Designing an antibody Fv against a Chryseobacterium ABC transporter permease

The site on this Chryseobacterium ABC transporter permease poses a problem of mixed chemistry. Its strands carry leucine, valine and aromatic side chains among lysines and glutamates, and the neighbouring loops are rich in acids. Nonpolar groups gain from being covered, but charged groups pay for losing their water unless they find a partner, and a binder has to deal with both at close quarters.

The target sequence, which may be one domain of the protein, is: MELKEENLINIHHFLPHREPMLMVDYILELTPEKVVTSFEIKADNIFVHNNQFVEAGLIEHSAQTSSSILGQSFFANPESNTKVIGFITNIKKIEIFGLPEAGNKIFSKASLISKYENICQIFCETFLDEKLLIRTEISLFIQEVK

The starting Fv is: VH: QVQLQQSGPGLVKPSGTLSLTCAVSGAIDDEFVIYSWVRQSPGRGLEWIGGIYPSGTTKYSPSLKSRVTMSVDQPKNQFSLHLTSVTAADTAVYYCARRQLMLSYWGQGTLVTVSS VL: DIQLTQSPSSLSVSVGDRVTITCRASQANSERLAWYQQKPGKAPKLLLYAADTLKSGVPSRFSGSGSGTDFTLTISSLQPEDFATYYCQHNGFRLFFGGGTKVEIK

Structure prediction before any mutation:
């Protein structure tokens, strides 16, 4: 499977989210089983309170990062105009080790743990520099949309 | 701290195969890491050749794809480059590198000369 | 393919000078740009990534800026150890390098 640079640049091709709920800026790496993202936390972000990006923001960013793995099915099946959407069915093993601040740039790594029928399980970790901020396991239900 | 040590012959005959190996000071087991090769020559500058994940999945530069093979030997903590049908245009310093997001760790470089 | 054009190709400067190197991409690459320093006989060394994020251990006199197609590397006060060749690099699915900028002693 080959991915083109122009397709990887546009996050709107990978996620349905839009401002003010879009919590991923760029996809930095993408394979069938992995994604790496970056996100700059702006002071006016809806999850910033007292200059701090709160737990709900980190969880939302993690969910969006994990969901972006599904965007690659659009490119892996060139015969299809079918769009794949993932619905979060479960978030478990949430561990938060710290919260970033406005102005910080965070990086997330997500990997596919397993896929069975329409359920994907994804492991996601988010970092500020080299400091781990959050670790989650996310279950997605896959639905094809035309 | 990861260290990369390159080995392989520095002289290759035209139409032969260039073969280099890179030994890694740590395990090759993080699926977010791409073990990569880059070359540098006066006429072409720095040029990415490709990379390989621990799983064996590869990414190759389109201009070299037909002549490039990469492999990983996880038990030996090594990864390798093979470039076939070489010409004088393939004379360069070859670097191995470890990419997690960026090419943060590089081997020492190996000058490979293609000459009869 | 993304072409990266660095300017100038070389600079002749003195210790203490402010140095600015530019990198222009042939198409928008968002913040997928890195900067490397290379000294003769050595492998390149990563300085910055994501256009403006300083790698741990790199002196704060180095800074990066830019977005879209136009990027800069700045050395606020050049030190003797900063004489080197500097490369920009697009860090996407494929990797593309600029032609380099040689910073030499005046």
């Amino acid at each position: 499977m080959e991915l083109k640079e122009e397709n990887l640049i546009n996050i709107h091709h990978f996620l349905p989210h839009r401002e003010p709920m879009l919590m991923v800026d760029y996809i930095l790496e993408l394979t069938p089983e992995k994604v790496v993202t970056s996100f700059e936390i702006k002071a006016d972000n809806i999850f910033v309170h007292n200059n701090q990006f709160v737990e709900a923001g980190l969880i939302e960013h993690s969910a969006q990062t994990s969901s972006s793995i599904l965007g690659q099915s659009f490119f892996a099946n060139p015969e299809s105009n079918t769009k794949v959407i993932g619905f979060i069915t479960n978030i478990k093993k949430i561990e938060i080790f710290g919260l970033p601040e406005a102005g910080n740039k965070i990086f997330s790594k997500a990997s596919l743990i397993s896929k069975y029928e329409n359920i994907c399980q994804i492991f996601c970790e988010t970092f500020l520099d080299e400091k781990l901020l959050i670790r989650t396991e996310i279950s997605l239900f896959i639905q094809e949309v035309k | 701290q990861v260290q990369l040590q390159q080995s392989g012959p520095g002289l290759v005959k035209p139409s032969g195969t260039l073969s280099l190996t890179c030994a890694v000071s740590g395990a090759i087991d993080d699926e977010f890491v791409i073990y990569s090769w880059v070359r540098q020559s006066p006429g072409r500058g720095l040029e990415w050749i490709g990379g390989i994940y621990p799983s064996g999945t590869t990414k190759y530069s389109p201009s070299l794809k037909s002549r490039v093979t990469m492999s990983v030997d996880q038990p030996k903590n090594q990864f390798s480059l093979h470039l076939t049908s070489v010409t004088a245009a393939d004379t360069a310093v070859y670097y191995c590198a470890r990419r997690q997001l960026m090419l943060s760790y590089w081997g020492q470089g190996t000058l490979v000369t293609v000459s009869s | 393919d993304i072409q990266l054009t660095q300017s100038p190709s070389s600079l002749s400067v003195s210790v203490g000078d402010r140095v600015t190197i530019t990198c222009r991409a042939s198409q928008a690459n968002s913040e997928r740009l890195a900067w490397y320093q290379q000294k003769p006989g050595k492998a390149p060394k990563l300085l910055l990534y994501a256009a403006d994020t300083l790698k741990s251990g790199v002196p704060s006199r180095f800074s990066g800026s830019g977005s879209g197609t136009d990027f800069t590397l700045t050395i606020s006060s050049l030190q003797p150890e900063d004489f080197a060749t500097y490369y920009c690099q697009h860090n996407g699915f494929r990797l593309f390098f600029g032609g380099g900028t040689k910073v030499e002693i005046k």

All structures and outcomes here come from structure prediction, and none has been confirmed by experiment. Numbering runs sequentially along each chain and follows no antibody scheme. Binder residues are labelled heavy or light, and all others belong to the target. Each swap is made in the reference, the best design so far. At first this is the starting Fv, which has no reliable placement on the target.

Trial 1. The swap is F to M at heavy position 32, in CDR-H1. This variant should bind the target less tightly than the reference. Methionine keeps the nonpolar character but trades a flat ring for a flexible chain. Neither design docks convincingly, so no particular contact can be blamed. Heavy F32 stays.

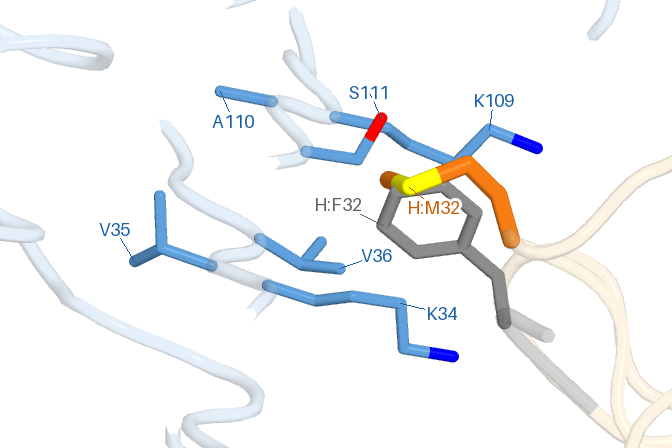
Heavy F to M at position 32, with the old side chain in gray, the new one in orange, and target residues including K34, V36 and K109 in blue. Only one of the repeated predictions is pictured each time, with dashes for its possible hydrogen bonds; the text counts only contacts that most of the models share.

Trial 2. Relative to the reference, F to A at heavy position 32 makes the predicted interaction weaker. Alanine cuts the side chain back to a methyl group, and the placement is again uncertain. Together with the methionine result, this hints that the ring is useful, though it cannot show where. The reference is unchanged.

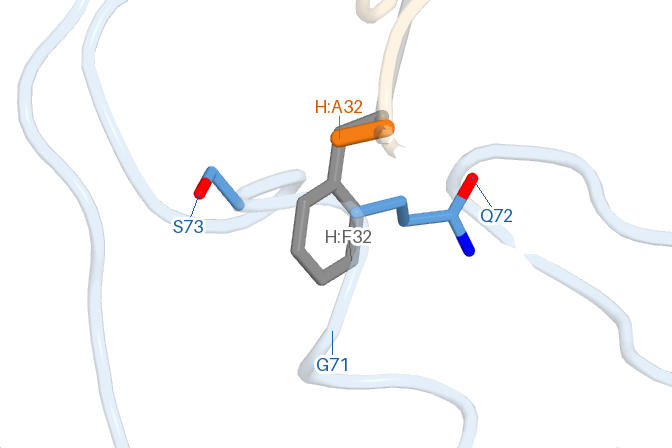
Heavy F to A at position 32, with the old binder laid onto the new pose and target G71, Q72 and S73 drawn.

Trial 3. The variant with D to N at light position 52, in CDR-L2, is predicted to engage the target more strongly than the reference. The Fv now settles into a credible pose, in which light N52 hydrogen bonds to K105. Asparagine keeps the shape of aspartate without its charge. Losing an acid beside a lysine may seem an odd way to gain, but E40 is also nearby, and a neutral amide may suit such mixed surroundings better. This variant becomes the reference.

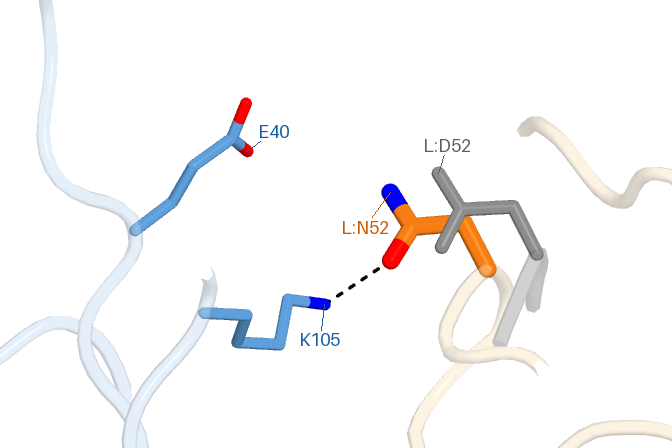
Light D to N at position 52, with target E40 and K105.

Trial 4. The predicted outcome of Y to W at light position 49, in the framework, is a less stable complex. The tyrosine rests against F107, whereas with tryptophan the whole pose becomes uncertain. Both residues are aromatic, so the larger indole may simply not fit, or the tyrosine hydroxyl may be missed. Light Y49 is kept.

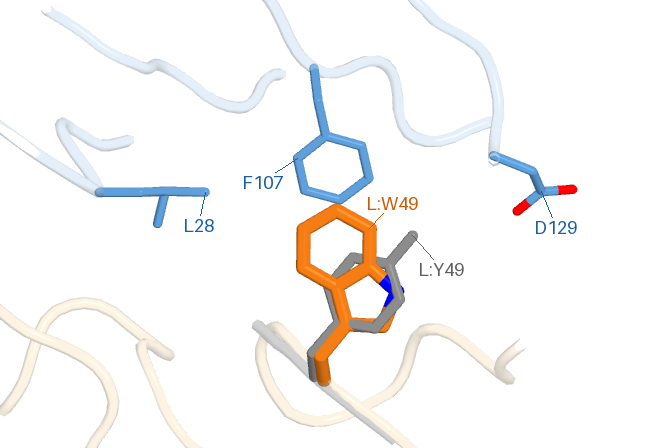
Light Y to W at position 49, with target L28, F107 and D129.

Trial 5. The model estimates that S to D at heavy position 55, in CDR-H2, leaves binding about the same. The serine has no consistent partner on the target. The aspartate brings a negative charge near E33, and heavy L101 loses its contact with V36. Both changes look unfavorable, and the contacts do not explain why they cost so little. The swap is not carried forward.

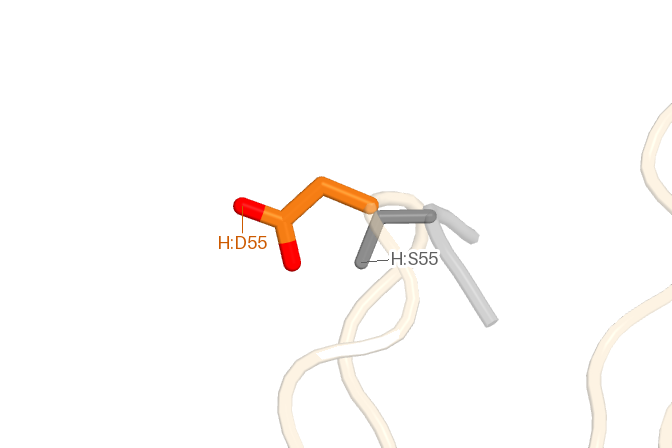
Heavy S to D at position 55, with no target residue close enough to draw.

Trial 6. The variant with R to K at heavy position 99, in CDR-H3, should bind about as well as the reference. The arginine only grazes E29, while the lysine forms a salt bridge with it. Meanwhile heavy L101 gains L28 and gives up V36. A new ion pair need not be a net gain, perhaps because both charges must shed water to form it. Heavy R99 stays.

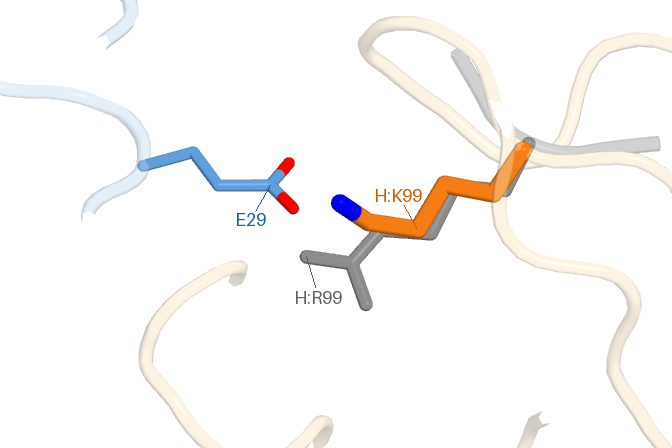
Heavy R to K at position 99, with target E29.

Trial 7. Relative to the reference, M to P at heavy position 102, in CDR-H3, makes the predicted interaction stronger. Neither residue holds a lasting contact with the target, but the adjacent heavy L101 now reaches L28 as well as V36. Proline restricts the backbone, so it plausibly holds the loop in a shape that presents the leucine well. This variant becomes the reference.

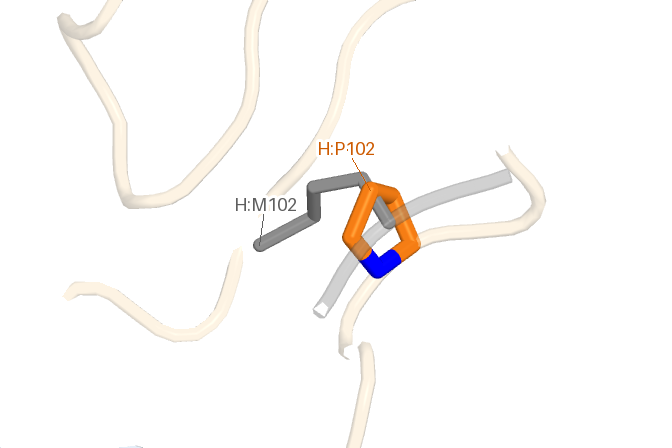
Heavy M to P at position 102, with no target residue close enough to draw.

Trial 8. The variant with L to I at heavy position 101, in CDR-H3, is expected to engage the target less strongly than the reference. Leucine spans L28 and V36, whereas isoleucine keeps only V36. The two are isomers, but isoleucine branches closer to the backbone, which probably spoils the reach to L28. A new salt bridge between heavy R99 and E29 does not make up the loss, and heavy L101 is kept.

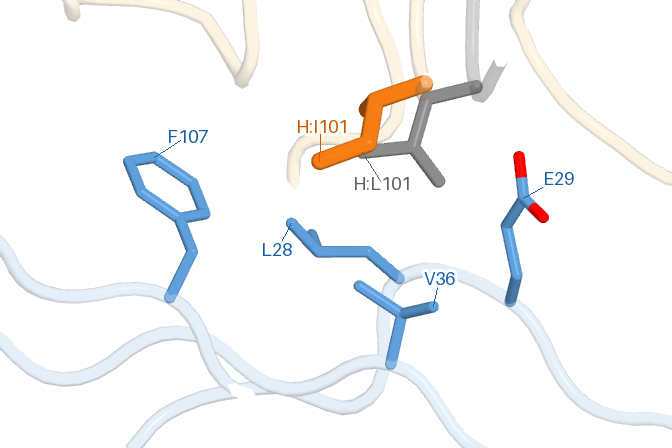
Heavy L to I at position 101, with target L28, E29, V36 and F107.

Trial 9. The predicted outcome of V to T at heavy position 33, in CDR-H1, is probably a less stable complex. Threonine replaces a methyl with a hydroxyl, and neither residue touches the target consistently. Heavy Y53 even gains a hydrogen bond to E29, so the contacts do not account for the apparent loss. Heavy V33 stays.

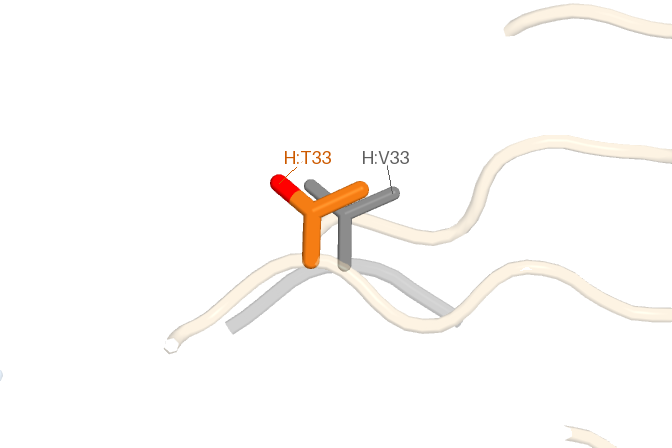
Heavy V to T at position 33, with no target residue close enough to draw.

Trial 10. The model estimates that Q to F at heavy position 100, in CDR-H3, boosts binding. The glutamine only brushes K109, while the phenylalanine lies against both V36 and K109. Lysine has a long hydrocarbon stem, so it can offer a ring a nonpolar surface despite its charged tip. Elsewhere, heavy L101 adds F107, light E31 hydrogen bonds to S38, and light R32 hydrogen bonds to the backbone of I27. The ring seems to help seat both chains, and this variant becomes the reference.

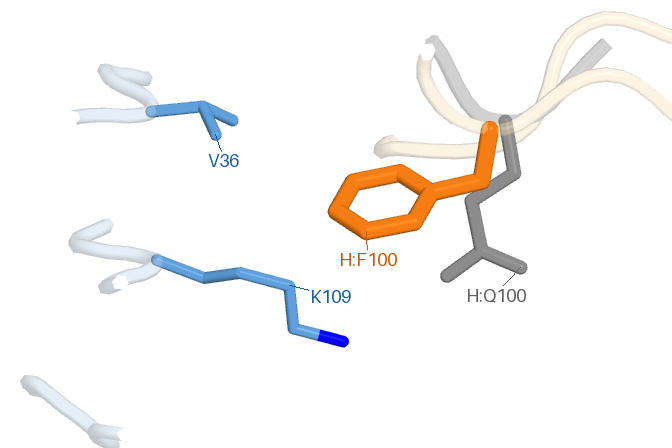
Heavy Q to F at position 100, with target V36 and K109.

Trial 11. The variant with F to E at heavy position 100 should bind less tightly than the reference. Glutamate might in principle pair with K109, but it finds no stable partner, and the ring's contacts with V36 and K109 are gone. The salt bridge from heavy D30 to K109 also disappears, as do the contacts of heavy L101 with F107 and light E31 with S38. Light S30 gains a hydrogen bond to the backbone of I9. With glutamine and glutamate both behind phenylalanine, this position appears to want nonpolar bulk. Heavy F100 is kept.

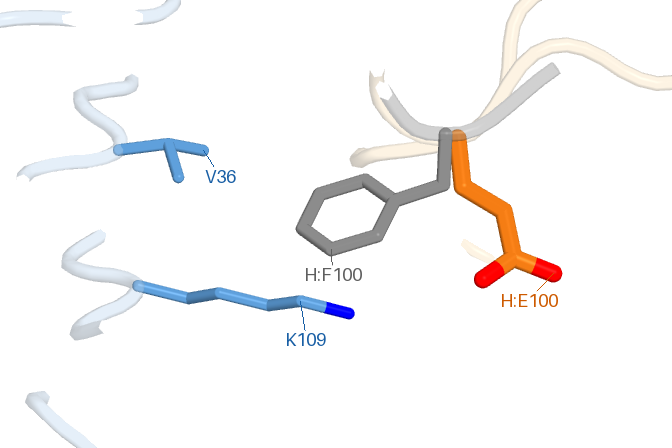
Heavy F to E at position 100, with target V36 and K109.

Trial 12. Relative to the reference, S to N at light position 56, in CDR-L2, makes the predicted interaction neither clearly stronger nor weaker. The serine is only marginally in touch with D129, and the asparagine has no persistent contact. There seems to be little here to lose in this pose. Light S56 stays.

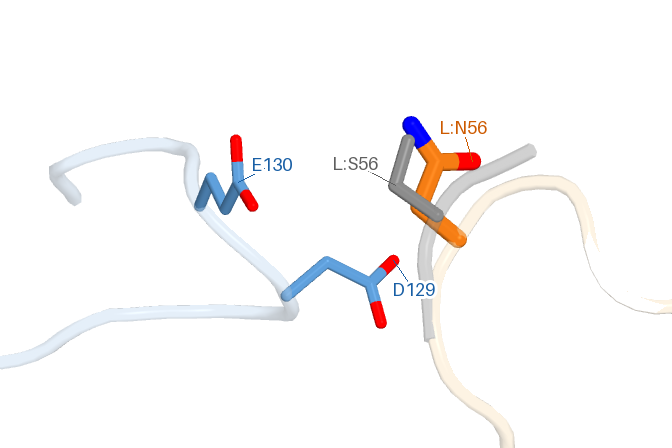
Light S to N at position 56, with target D129 and E130.

Trial 13. The variant with F to L at heavy position 32 is predicted to engage the target far less strongly than the reference. In the current pose the ring covers K34, V36, K109, A110 and S111, and leucine fails to reach A110 and S111. The light chain shifts too: light E31 loses S38, light F93 loses L8, and light R32 moves its hydrogen bond from the backbone of I27 to that of L28. Methionine, alanine and leucine all fall short here, which suggests that the breadth and flatness of the ring matter beyond its being hydrophobic. Heavy F32 is kept.

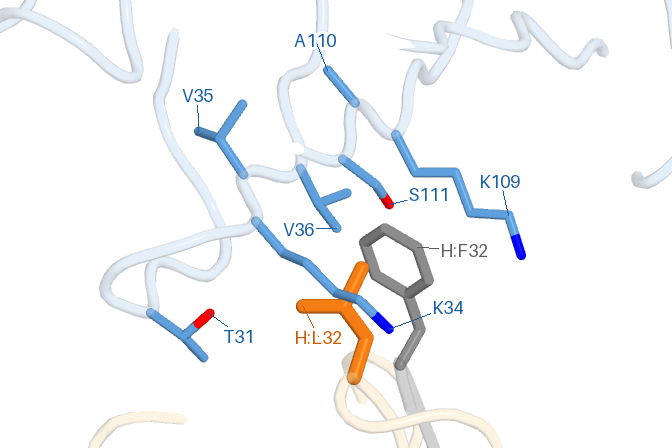
Heavy F to L at position 32, with target residues including K34, V36, K109, A110 and S111.

Trial 14. The predicted outcome of T to I at light position 53, in CDR-L2, is a destabilized complex. Threonine touches F107, and isoleucine touches both F107 and K105. However, the hydrogen bonds from light E31 to S38 and from light R32 to the I27 backbone are lost, along with the contact of light F93 with K4. The extra bulk may nudge the light chain out of position, so that a local gain costs more elsewhere. Light T53 stays.

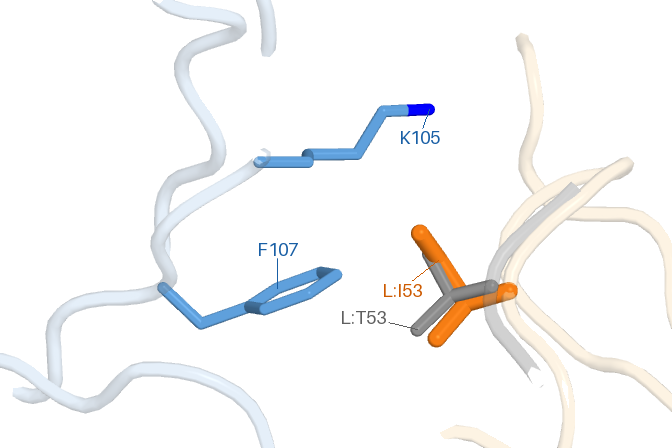
Light T to I at position 53, with target K105 and F107.

Trial 15. The model estimates that S to P at light position 30, in CDR-L1, boosts binding. The serine lies against Y26, while the proline has no regular contact of its own. Light E31 now leans on K105, and heavy Y105 settles against E130 and hydrogen bonds to it. In exchange, light R32 loses the I27 backbone, light T53 loses F107, and light H90 loses its hydrogen bond to E5. A stiffer loop may favor this rearrangement, although the contacts alone do not show why the trade pays. This variant becomes the reference.

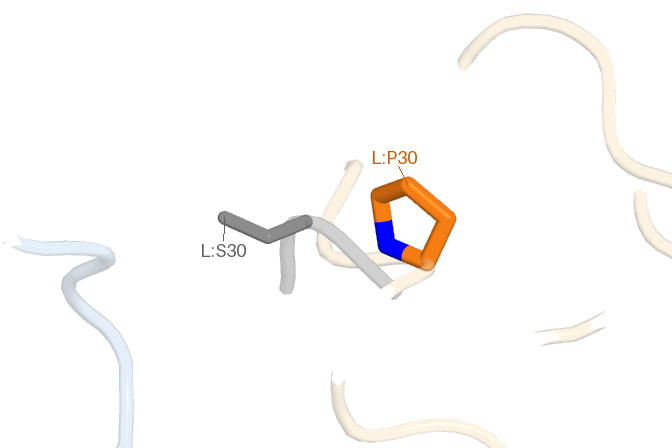
Light S to P at position 30, with the old binder laid onto the new pose and no target residue close enough to draw.

That design is the best overall. It carries heavy M to P at position 102, heavy Q to F at position 100, light D to N at position 52 and light S to P at position 30. It is predicted to bind far better than the start, with a well-defined interface.

Its sequence is: VH: QVQLQQSGPGLVKPSGTLSLTCAVSGAIDDEFVIYSWVRQSPGRGLEWIGGIYPSGTTKYSPSLKSRVTMSVDQPKNQFSLHLTSVTAADTAVYYCARRFLPLSYWGQGTLVTVSS VL: DIQLTQSPSSLSVSVGDRVTITCRASQANPERLAWYQQKPGKAPKLLLYAANTLKSGVPSRFSGSGSGTDFTLTISSLQPEDFATYYCQHNGFRLFFGGGTKVEIK

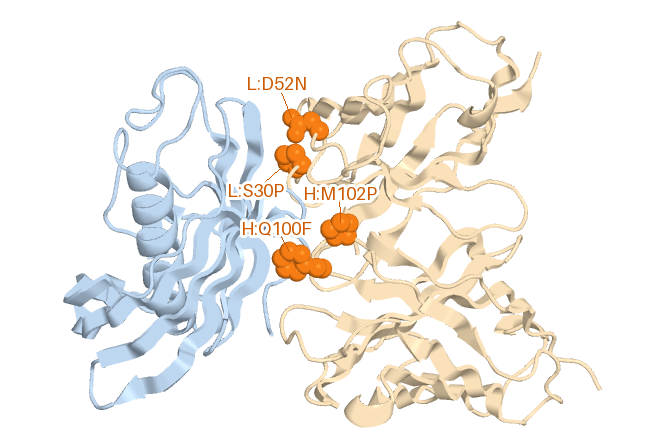
The final complex, with the target in pale blue, the binder in pale orange and the side chains that differ from the start as orange spheres.

On this target, the predictions favor a nonpolar core laid across the strands. Heavy position 32 needs a broad ring over K34, V36 and K109 through S111, and heavy position 100 does best with phenylalanine against V36 and K109. Leucine at heavy position 101 spans L28, E29, V36 and F107, while tyrosine at light position 49 meets F107 and hydrogen bonds to D129.

Polar partners surround this core. Heavy D30 pairs with K109, light E31 with K105 and S38, light K55 with D129 and E130, and heavy Y105 with E130, though no trial swaps these binder residues. The predictions also favor a neutral amide at light position 52 and prolines at heavy position 102 and light position 30. None of these keeps a steady target contact in the final pose, so their benefit is probably indirect.

The predictions argue against smaller or nonaromatic side chains at heavy position 32, polar or acidic ones at heavy position 100, isoleucine at heavy position 101, and added bulk at light positions 49 and 53. They give no reward for an extra salt bridge or hydrogen bond to E29 in these trials, and they favor judging each new contact by what happens to the rest of the interface.